# Shaping a minibinder against a 2'-5' RNA ligase

The target is a 2'-5' RNA ligase from Aquabacterium sp., or possibly one domain of it, and the binder has 64 residues.

Target sequence: MSQGALFGSDDTPPVEELFFALMPPAPAAQALTRLALELRERHGLQGKPLDEDRFHLSLHGLGQYAGLPPDLVSRAREAAATVESAPVEVSLDQAMSYGNPRERHPIVLATLVPSAGLLELHRRLGRALAHAGLGRHLTRSLSPHVSLAYVHRVLPQEAVTPVAWTATEFTLVHSFPGLHRHTHLGRWPLRG

Starting design: MTLYEFLREEDPDAFASPAEFLQHQGAIFAEAQRRRRAAGRPVSSQGFFTDDEIREAFRELLRR

Predicted starting complex, target first:
């Protein structure tokens, strides 16, 4: 996150992001907080855990904008409404640093072996988004992770007690990174 | 597909295992972000890069 003098003129608009994610339910979010605090204590890190309502596992990004185009949100919602999927198992057990270790960077919880259901949801949502005219944003691959905190020291990869949950919905998130604010623009069930 | 599987499609000799890949994943994302900054493009707070951006970042790290 960078704030400098980007808002001094019309030539540097603010950034907003739109993306789909899985939000951990309260017990899993509490487990993520406990893990972040344990890692902080054990490794002498100084970052506070993210607020529990900020934890998420991203599925697909829909780009960065100076104000979201109205048609983007409506197309994303229409695509999401067509997705059918059973509930998705999530289990994350590998903690490590992402990003540039010489700067403030996230530590994350990830997995070596994502569930087949998670990969299938990613694929189905991607196809639905492509059909809605949003294919330019999509990737074929997923690297599942949840950011825990931002730190200034490297956390080497280590195995931890898994944090796991069954996802029963997925969420469209509107993010204002400069304001540390997320809002939810929709939720869709994963029932089968 | 996993990112590990995606990168192995581009280079079958990359990473002996998912565990080896995972140790390098953070560096791949960091390089992709660095390339966006160098090109004057908006950075992604969530790490959303295109397939081409991931591929190029991966290949750059192999050269080092």
């Amino acid at each position: 996150m960078s704030q400098g003098a980007l808002f001094g003129s019309d030539d540097t608009p603010p950034v907003e992001e739109l993306f789909f994610a899985l939000m951990p339910p309260a017990p899993a979010a509490q487990a993520l907080t406990r893990l972040a605090l344990e890692l902080r204590e054990r490794h002498g890190l100084q970052g506070k855990p993210l607020d529990e309502d900020r934890f998420h596992l991203s599925l697909h990004g829909l780009g960065q904008y100076a104000g979201l185009p109205p048609d983007l949100v409506s197309r994303a919602r229409e695509a999401a409404a067509t997705v059918e999927s059973a509930p998705v198992e999530v289990s994350l057990d590998q903690a490590m640093s992402y990003g540039n270790p010489r700067e403030r960077h996230p530590i994350v919880l990830a997995t070596l072996v994502p569930s087949a259901g998670l990969l299938e949801l990613h694929r189905r949502l991607g196809r639905a988004l492509a059909h809605a005219g949003l294919g330019r944003h999509l990737t074929r691959s997923l690297s599942p992770h949840v950011s825990l905190a931002y730190v200034h020291r490297v956390l080497p990869q280590e195995a931890v007690t898994p944090v796991a949950w069954t996802a029963t919905e997925f969420t469209l998130v509107h993010s204002f990174p400069g304001l540390h604010r997320h809002t939810h623009l929709g939720r869709w069930p994963l029932r089968g | 597909m996993t990112l590990y599987e995606f990168l192995r499609e581009e280079d079958p000799d990359a990473f002996a295992s998912p565990a080896e890949f995972l140790q390098h994943q953070g560096a791949i994302f960091a390089e992709a972000q660095r390339r966006r900054r160098a090109a004057g493009r908006p950075v992604s707070s969530q790490g959303f890069f295109t397939d081409d951006e991931i591929r190029e970042a991966f290949r750059e790290l192999l050269r080092r």

The binder's N-terminus and first helix lie along the target's R140–S143 loop, which also meets the third helix. The second helix crosses target M96, Y98 and G99, and the following loop reaches target E17, F19 and the S58–G61 strand. Every structure and every change in binding here comes from calculation on predicted interfaces, not from measurement.

## Step 1

Problem: What does F29→Y do in the second helix?

Solution: Predicted binding is about the same, and the starting design remains the running best. Either ring rests against target Y98, so the added hydroxyl seems to offer little, although binder P42 gains contact with target Q64.

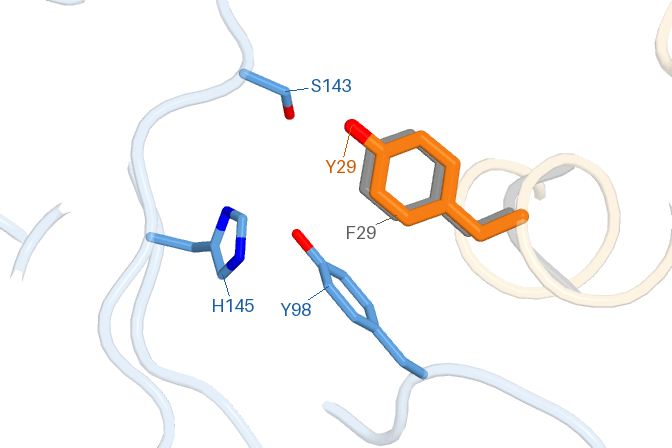
F29→Y beside target Y98, S143 and H145, with the old side chain gray, the new one orange and target residues blue. The close-ups each come from a single predicted structure, whose polar contacts are dashed; the text follows the consensus of the predictions, so the two can differ.

## Step 2

Problem: How does Q25→S + F48→M, in the second helix and the following loop, compare?

Solution: It ranks better and becomes the running best. Serine gives up glutamine's hydrogen bonds to target Y98 and S143, only grazing M96 and Y98. Methionine keeps phenylalanine's contacts with target S58, H60 and G61 but leaves F19. A flexible chain may suit this strand better than a rigid ring, though neither substitution can be credited alone.

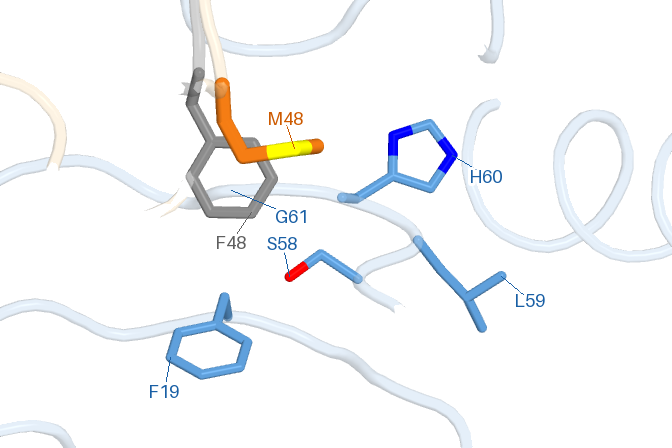
F48→M with target F19 and S58–G61.

## Step 3

Problem: What follows from L22→Q + R37→F, both in the second helix?

Solution: The modelled interaction gets weaker, so the pair is dropped. Glutamine loses leucine's contact with target Q94 and puts a polar group against greasy M96 and L112. Phenylalanine trades arginine's salt bridge to target E103 for a faint touch on target F7 and G8. Either change could be costly.

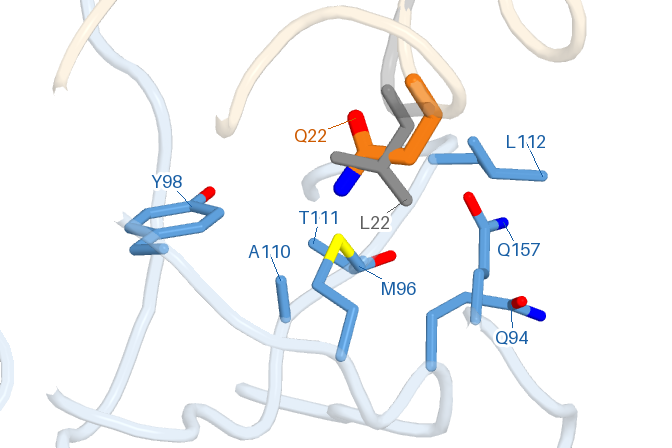
L22→Q among target Q94, M96, L112 and Q157.

## Step 4

Problem: Does Q23→H, in the second helix, change the ranking?

Solution: The ranking is essentially unchanged, and glutamine stays. Both residues hydrogen-bond to target Q157 through their own backbone, which probably makes the side chain unimportant.

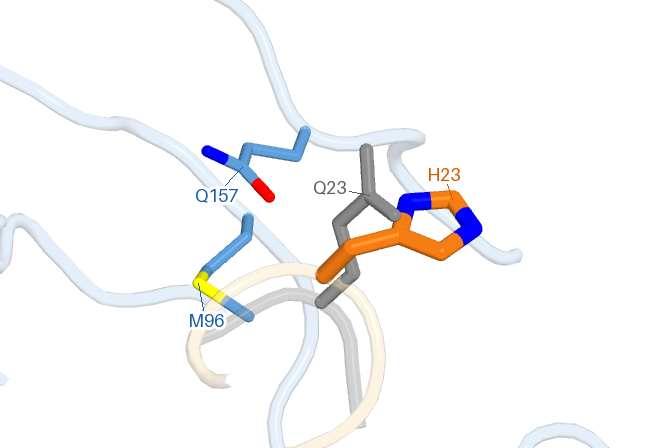
Q23→H near target M96 and Q157.

## Step 5

Problem: How does Q46→H fare in the loop after the second helix?

Solution: Predicted binding is stronger, and this is the new running best. Glutamine lay against target F19 and hydrogen-bonded to H56. Histidine gives up that bond, contacts both E17 and F19, and makes a backbone hydrogen bond to target S58. Binder F29 also reaches target S143, and binder M48 reaches target L59. The compact, polar ring may seat the loop more snugly.

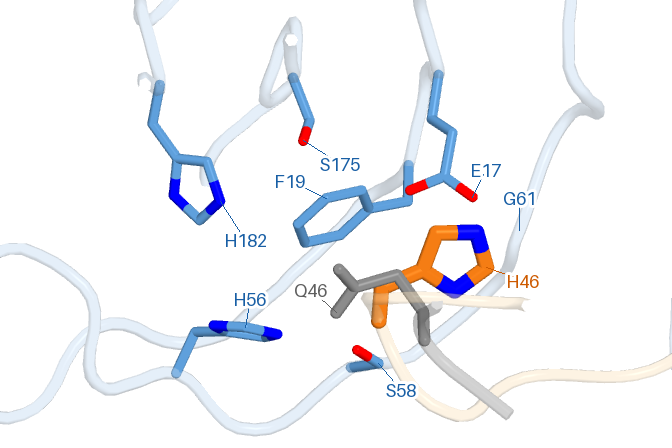
Q46→H with target E17, F19, H56 and S58.

## Step 6

Problem: What is the effect of E9→R + F29→V, in the first and second helices?

Solution: The pair is disfavored by the calculation and set aside. Reversing the charge at position 9 removes the salt bridge to target R140, and the smaller valine reaches target Y98 but not S143. Binder G26 and A30 gain contacts with target G99 and N100, but binder V43 and H46 lose their backbone bonds to target Q64 and S58, suggesting a wider shift.

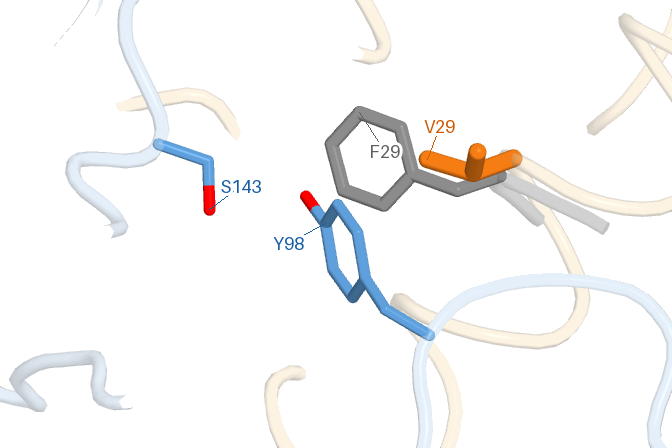
F29→V beside target Y98 and S143.

## Step 7

Problem: Where does E9→A + S25→M, in the same two helices, rank?

Solution: It ranks worse than the running best. Alanine cannot form the salt bridge to target R140, while methionine lies against target Y98 and S143 more fully than serine did. The lost charge pair is a plausible cause, but bulk at position 25 may contribute.

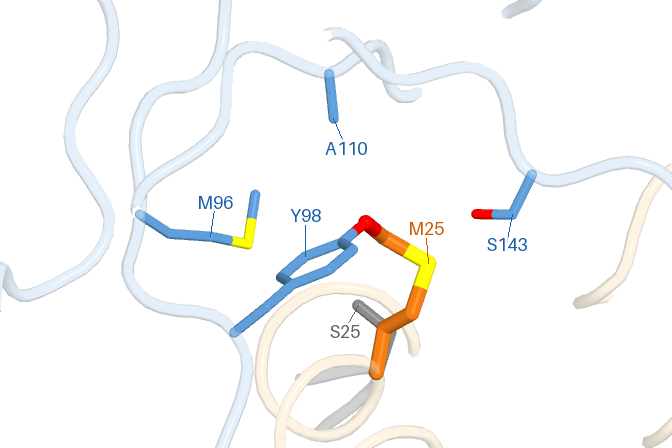
S25→M near target M96, Y98 and S143.

## Step 8

Problem: What happens with F49→L, just before the third helix?

Solution: Predicted binding is weaker, so phenylalanine stays. Both side chains merely brush target T139, which does not explain the result. Binder D51 gains a hydrogen bond to target S141, while binder M1 and F29 lose contact with target S141 and S143. The ring may support the binder's own shape.

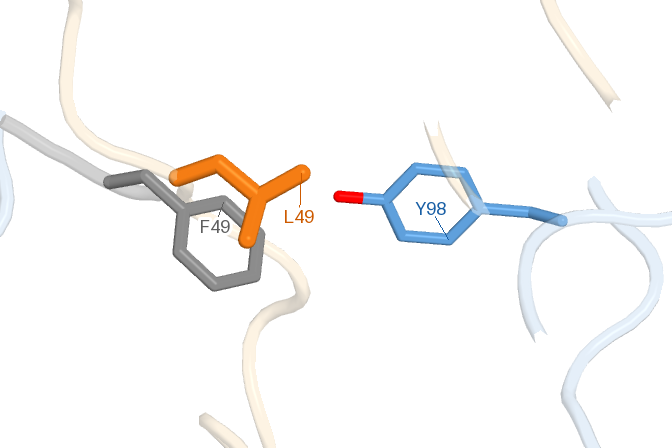
F49→L with target Y98.

## Step 9

Problem: What does R34→A do in the second helix?

Solution: The calculation shows no real preference, and the running best stands. Neither residue makes lasting contact with the target, so this positive charge appears dispensable.

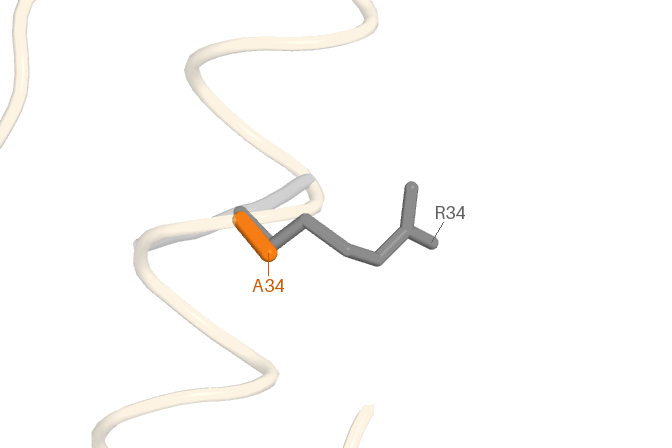
R34→A, with no target residue close enough to be drawn.

## Step 10

Problem: How does T2→I + H46→L, at the N-terminus and in the loop after the second helix, compare?

Solution: The modelled interaction gets much weaker, and the pair is discarded. Isoleucine touches target P114 and L119, as threonine did. Leucine still meets target E17 and F19, but the backbone bond to S58 disappears, as does binder S45's backbone bond to target E17. A greasy side chain may unsettle this polar network, though isoleucine's share is unknown.

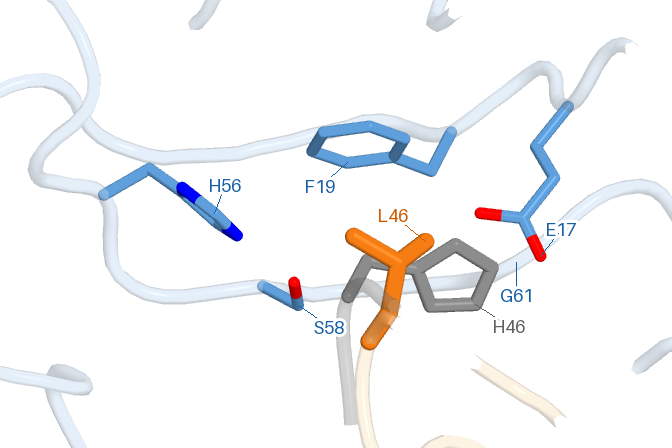
H46→L with target E17, F19, H56 and S58.

## Step 11

Problem: What comes of L22→M + F29→L in the second helix?

Solution: The design ranks worse and is not kept. Methionine exchanges contact with target Q94 for T111, and leucine at position 29 keeps target Y98 but loses S143. Both positions remain hydrophobic, so shape probably matters at one or both.

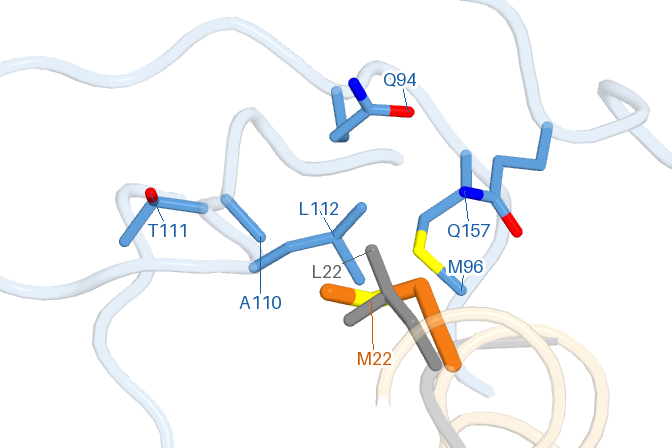
L22→M among target Q94, M96, T111, L112 and Q157.

## Step 12

Problem: How does T2→Y + Q23→R, at the N-terminus and in the second helix, fare?

Solution: Predicted binding holds about level, so neither is carried forward. Tyrosine keeps target P114 and L119, adds L112 and P144, and hydrogen-bonds to the T111 backbone. Arginine's backbone bonds to target Q157, which glutamine only skims in the running best. These gains may be offset as binder R55 approaches the like charge of target R140 and binder M48 leaves target L59.

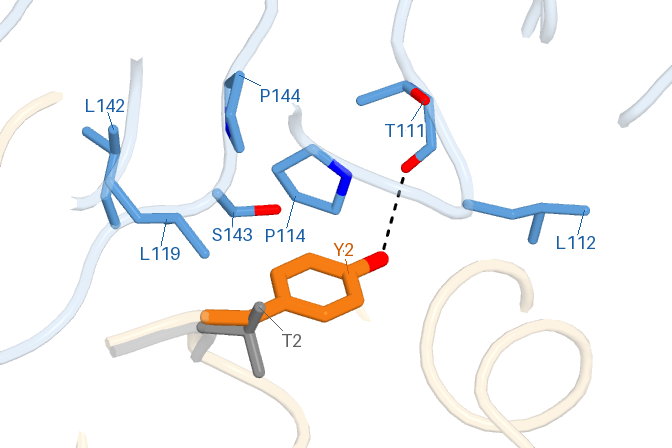
T2→Y near target T111, L112, P114, L119 and P144.

## Step 13

Problem: What does R36→T + M48→S do in the second helix and the following loop?

Solution: Predicted binding is weaker, and the running best stands. Threonine loses arginine's hydrogen bond to target Q64. Methionine covered target S58 through G61, whereas serine hardly reaches G61. Both replacements look too short, and new contacts from binder H46 to target H56 and S58 do not make up the difference.

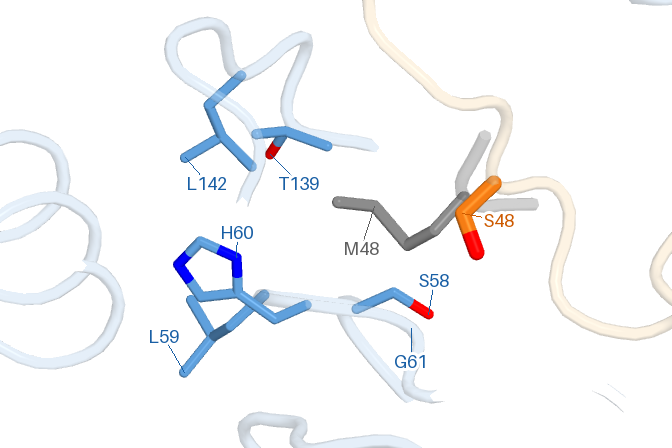
M48→S beside target S58–G61.

## Step 14

Problem: What is the effect of S25→I + R37→E in the second helix?

Solution: The pair is strongly disfavored by the calculation and dropped. Glutamate turns the salt bridge with target E103 into a meeting of like charges. Isoleucine presses against target Y98, where serine sat lightly, and binder F29 loses target S143. Repulsion is a likely cause, perhaps compounded by crowding.

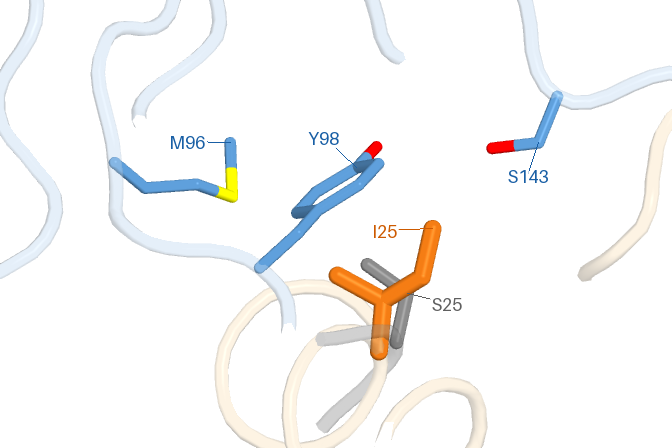
S25→I near target M96, Y98 and S143.

## Step 15

Problem: Where does G40→N + H46→N, both in the loop after the second helix, rank?

Solution: It ranks about even with the running best, which is retained. Position 40 stays clear of the target with either residue. Asparagine at 46 loses target E17 but keeps F19 and the backbone bond to S58, suggesting that a compact polar side chain can serve without a ring.

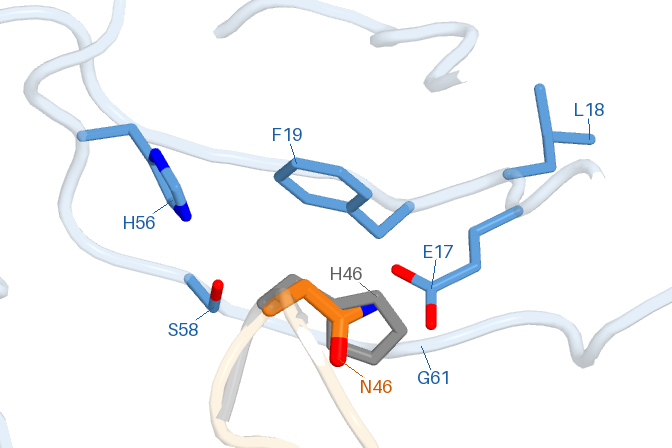
H46→N with target E17, F19, H56 and S58.

## Step 16

Problem: What follows from T2→S + S44→P, at the N-terminus and in the loop after the second helix?

Solution: The modelled interaction gets stronger, and both are carried forward. Serine touches target P114 and L119 more lightly than threonine, and proline, like the serine it replaces, only skims target E17 and Q64. The new contacts arise elsewhere: binder F6 against target R140, binder R37 against target E103, and a hydrogen bond from binder Q33 to the target Y98 backbone. Proline may stiffen the loop, but the two effects cannot be separated.

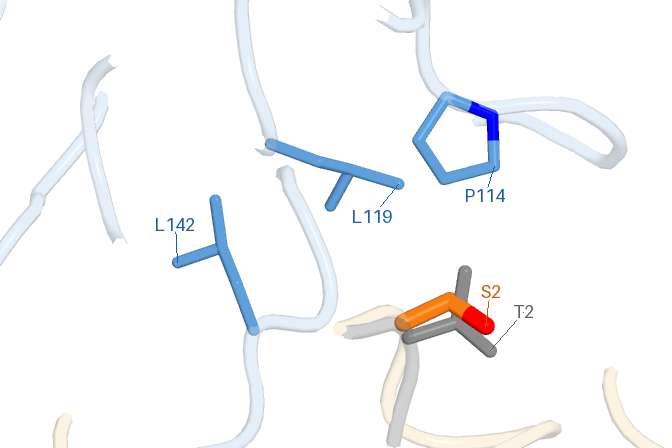
T2→S near target P114, L119 and L142.

## What this target wants

The best design overall carries T2→S + Q25→S + S44→P + Q46→H + F48→M. It ranks far better than the start, and its interface is predicted with confidence.

Final design: MSLYEFLREEDPDAFASPAEFLQHSGAIFAEAQRRRRAAGRPVPSHGMFTDDEIREAFRELLRR

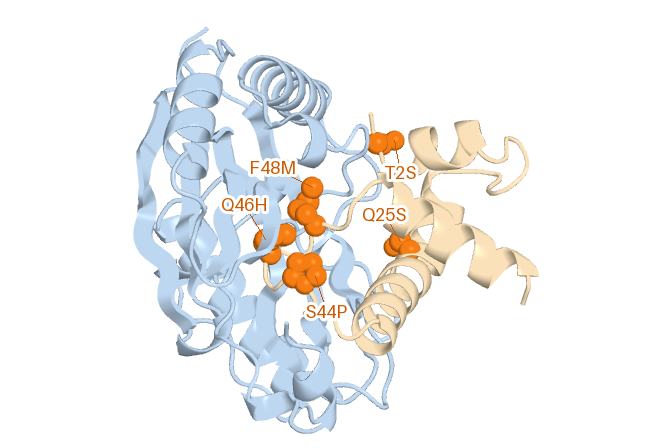
The final complex, with the target pale blue, the binder pale orange and side chains that differ from the start as orange spheres.

The predictions favor a compact polar residue at binder position 46, histidine or asparagine, with its backbone bonded to target S58; Q46→H is the only gain traced to a single substitution. Nearby, they favor methionine at 48 along target S58–H60 and phenylalanine at 49.

Mostly on the evidence of paired substitutions, they also favor leucine at 22 against target M96 and L112, an aromatic ring at 29 against target Y98, and a small residue at 25. Binder E9, R36 and R37 supply partners for target R140, Q64 and E103. Binder M1, L3, F6 and D51 hold the target's T139–S143 loop, and binder S45 bonds to target E17, though none of these five is varied. Serine at 2 and proline at 44 are favored together, while positions 23, 34 and 40 appear tolerant.

The predictions argue against removing or reversing the charges at 9 and 37, shortening 36 and 48, and placing leucine at 46 or 49. Extra bulk at 25 also looks unhelpful, and added contacts alone do not guarantee stronger predicted binding.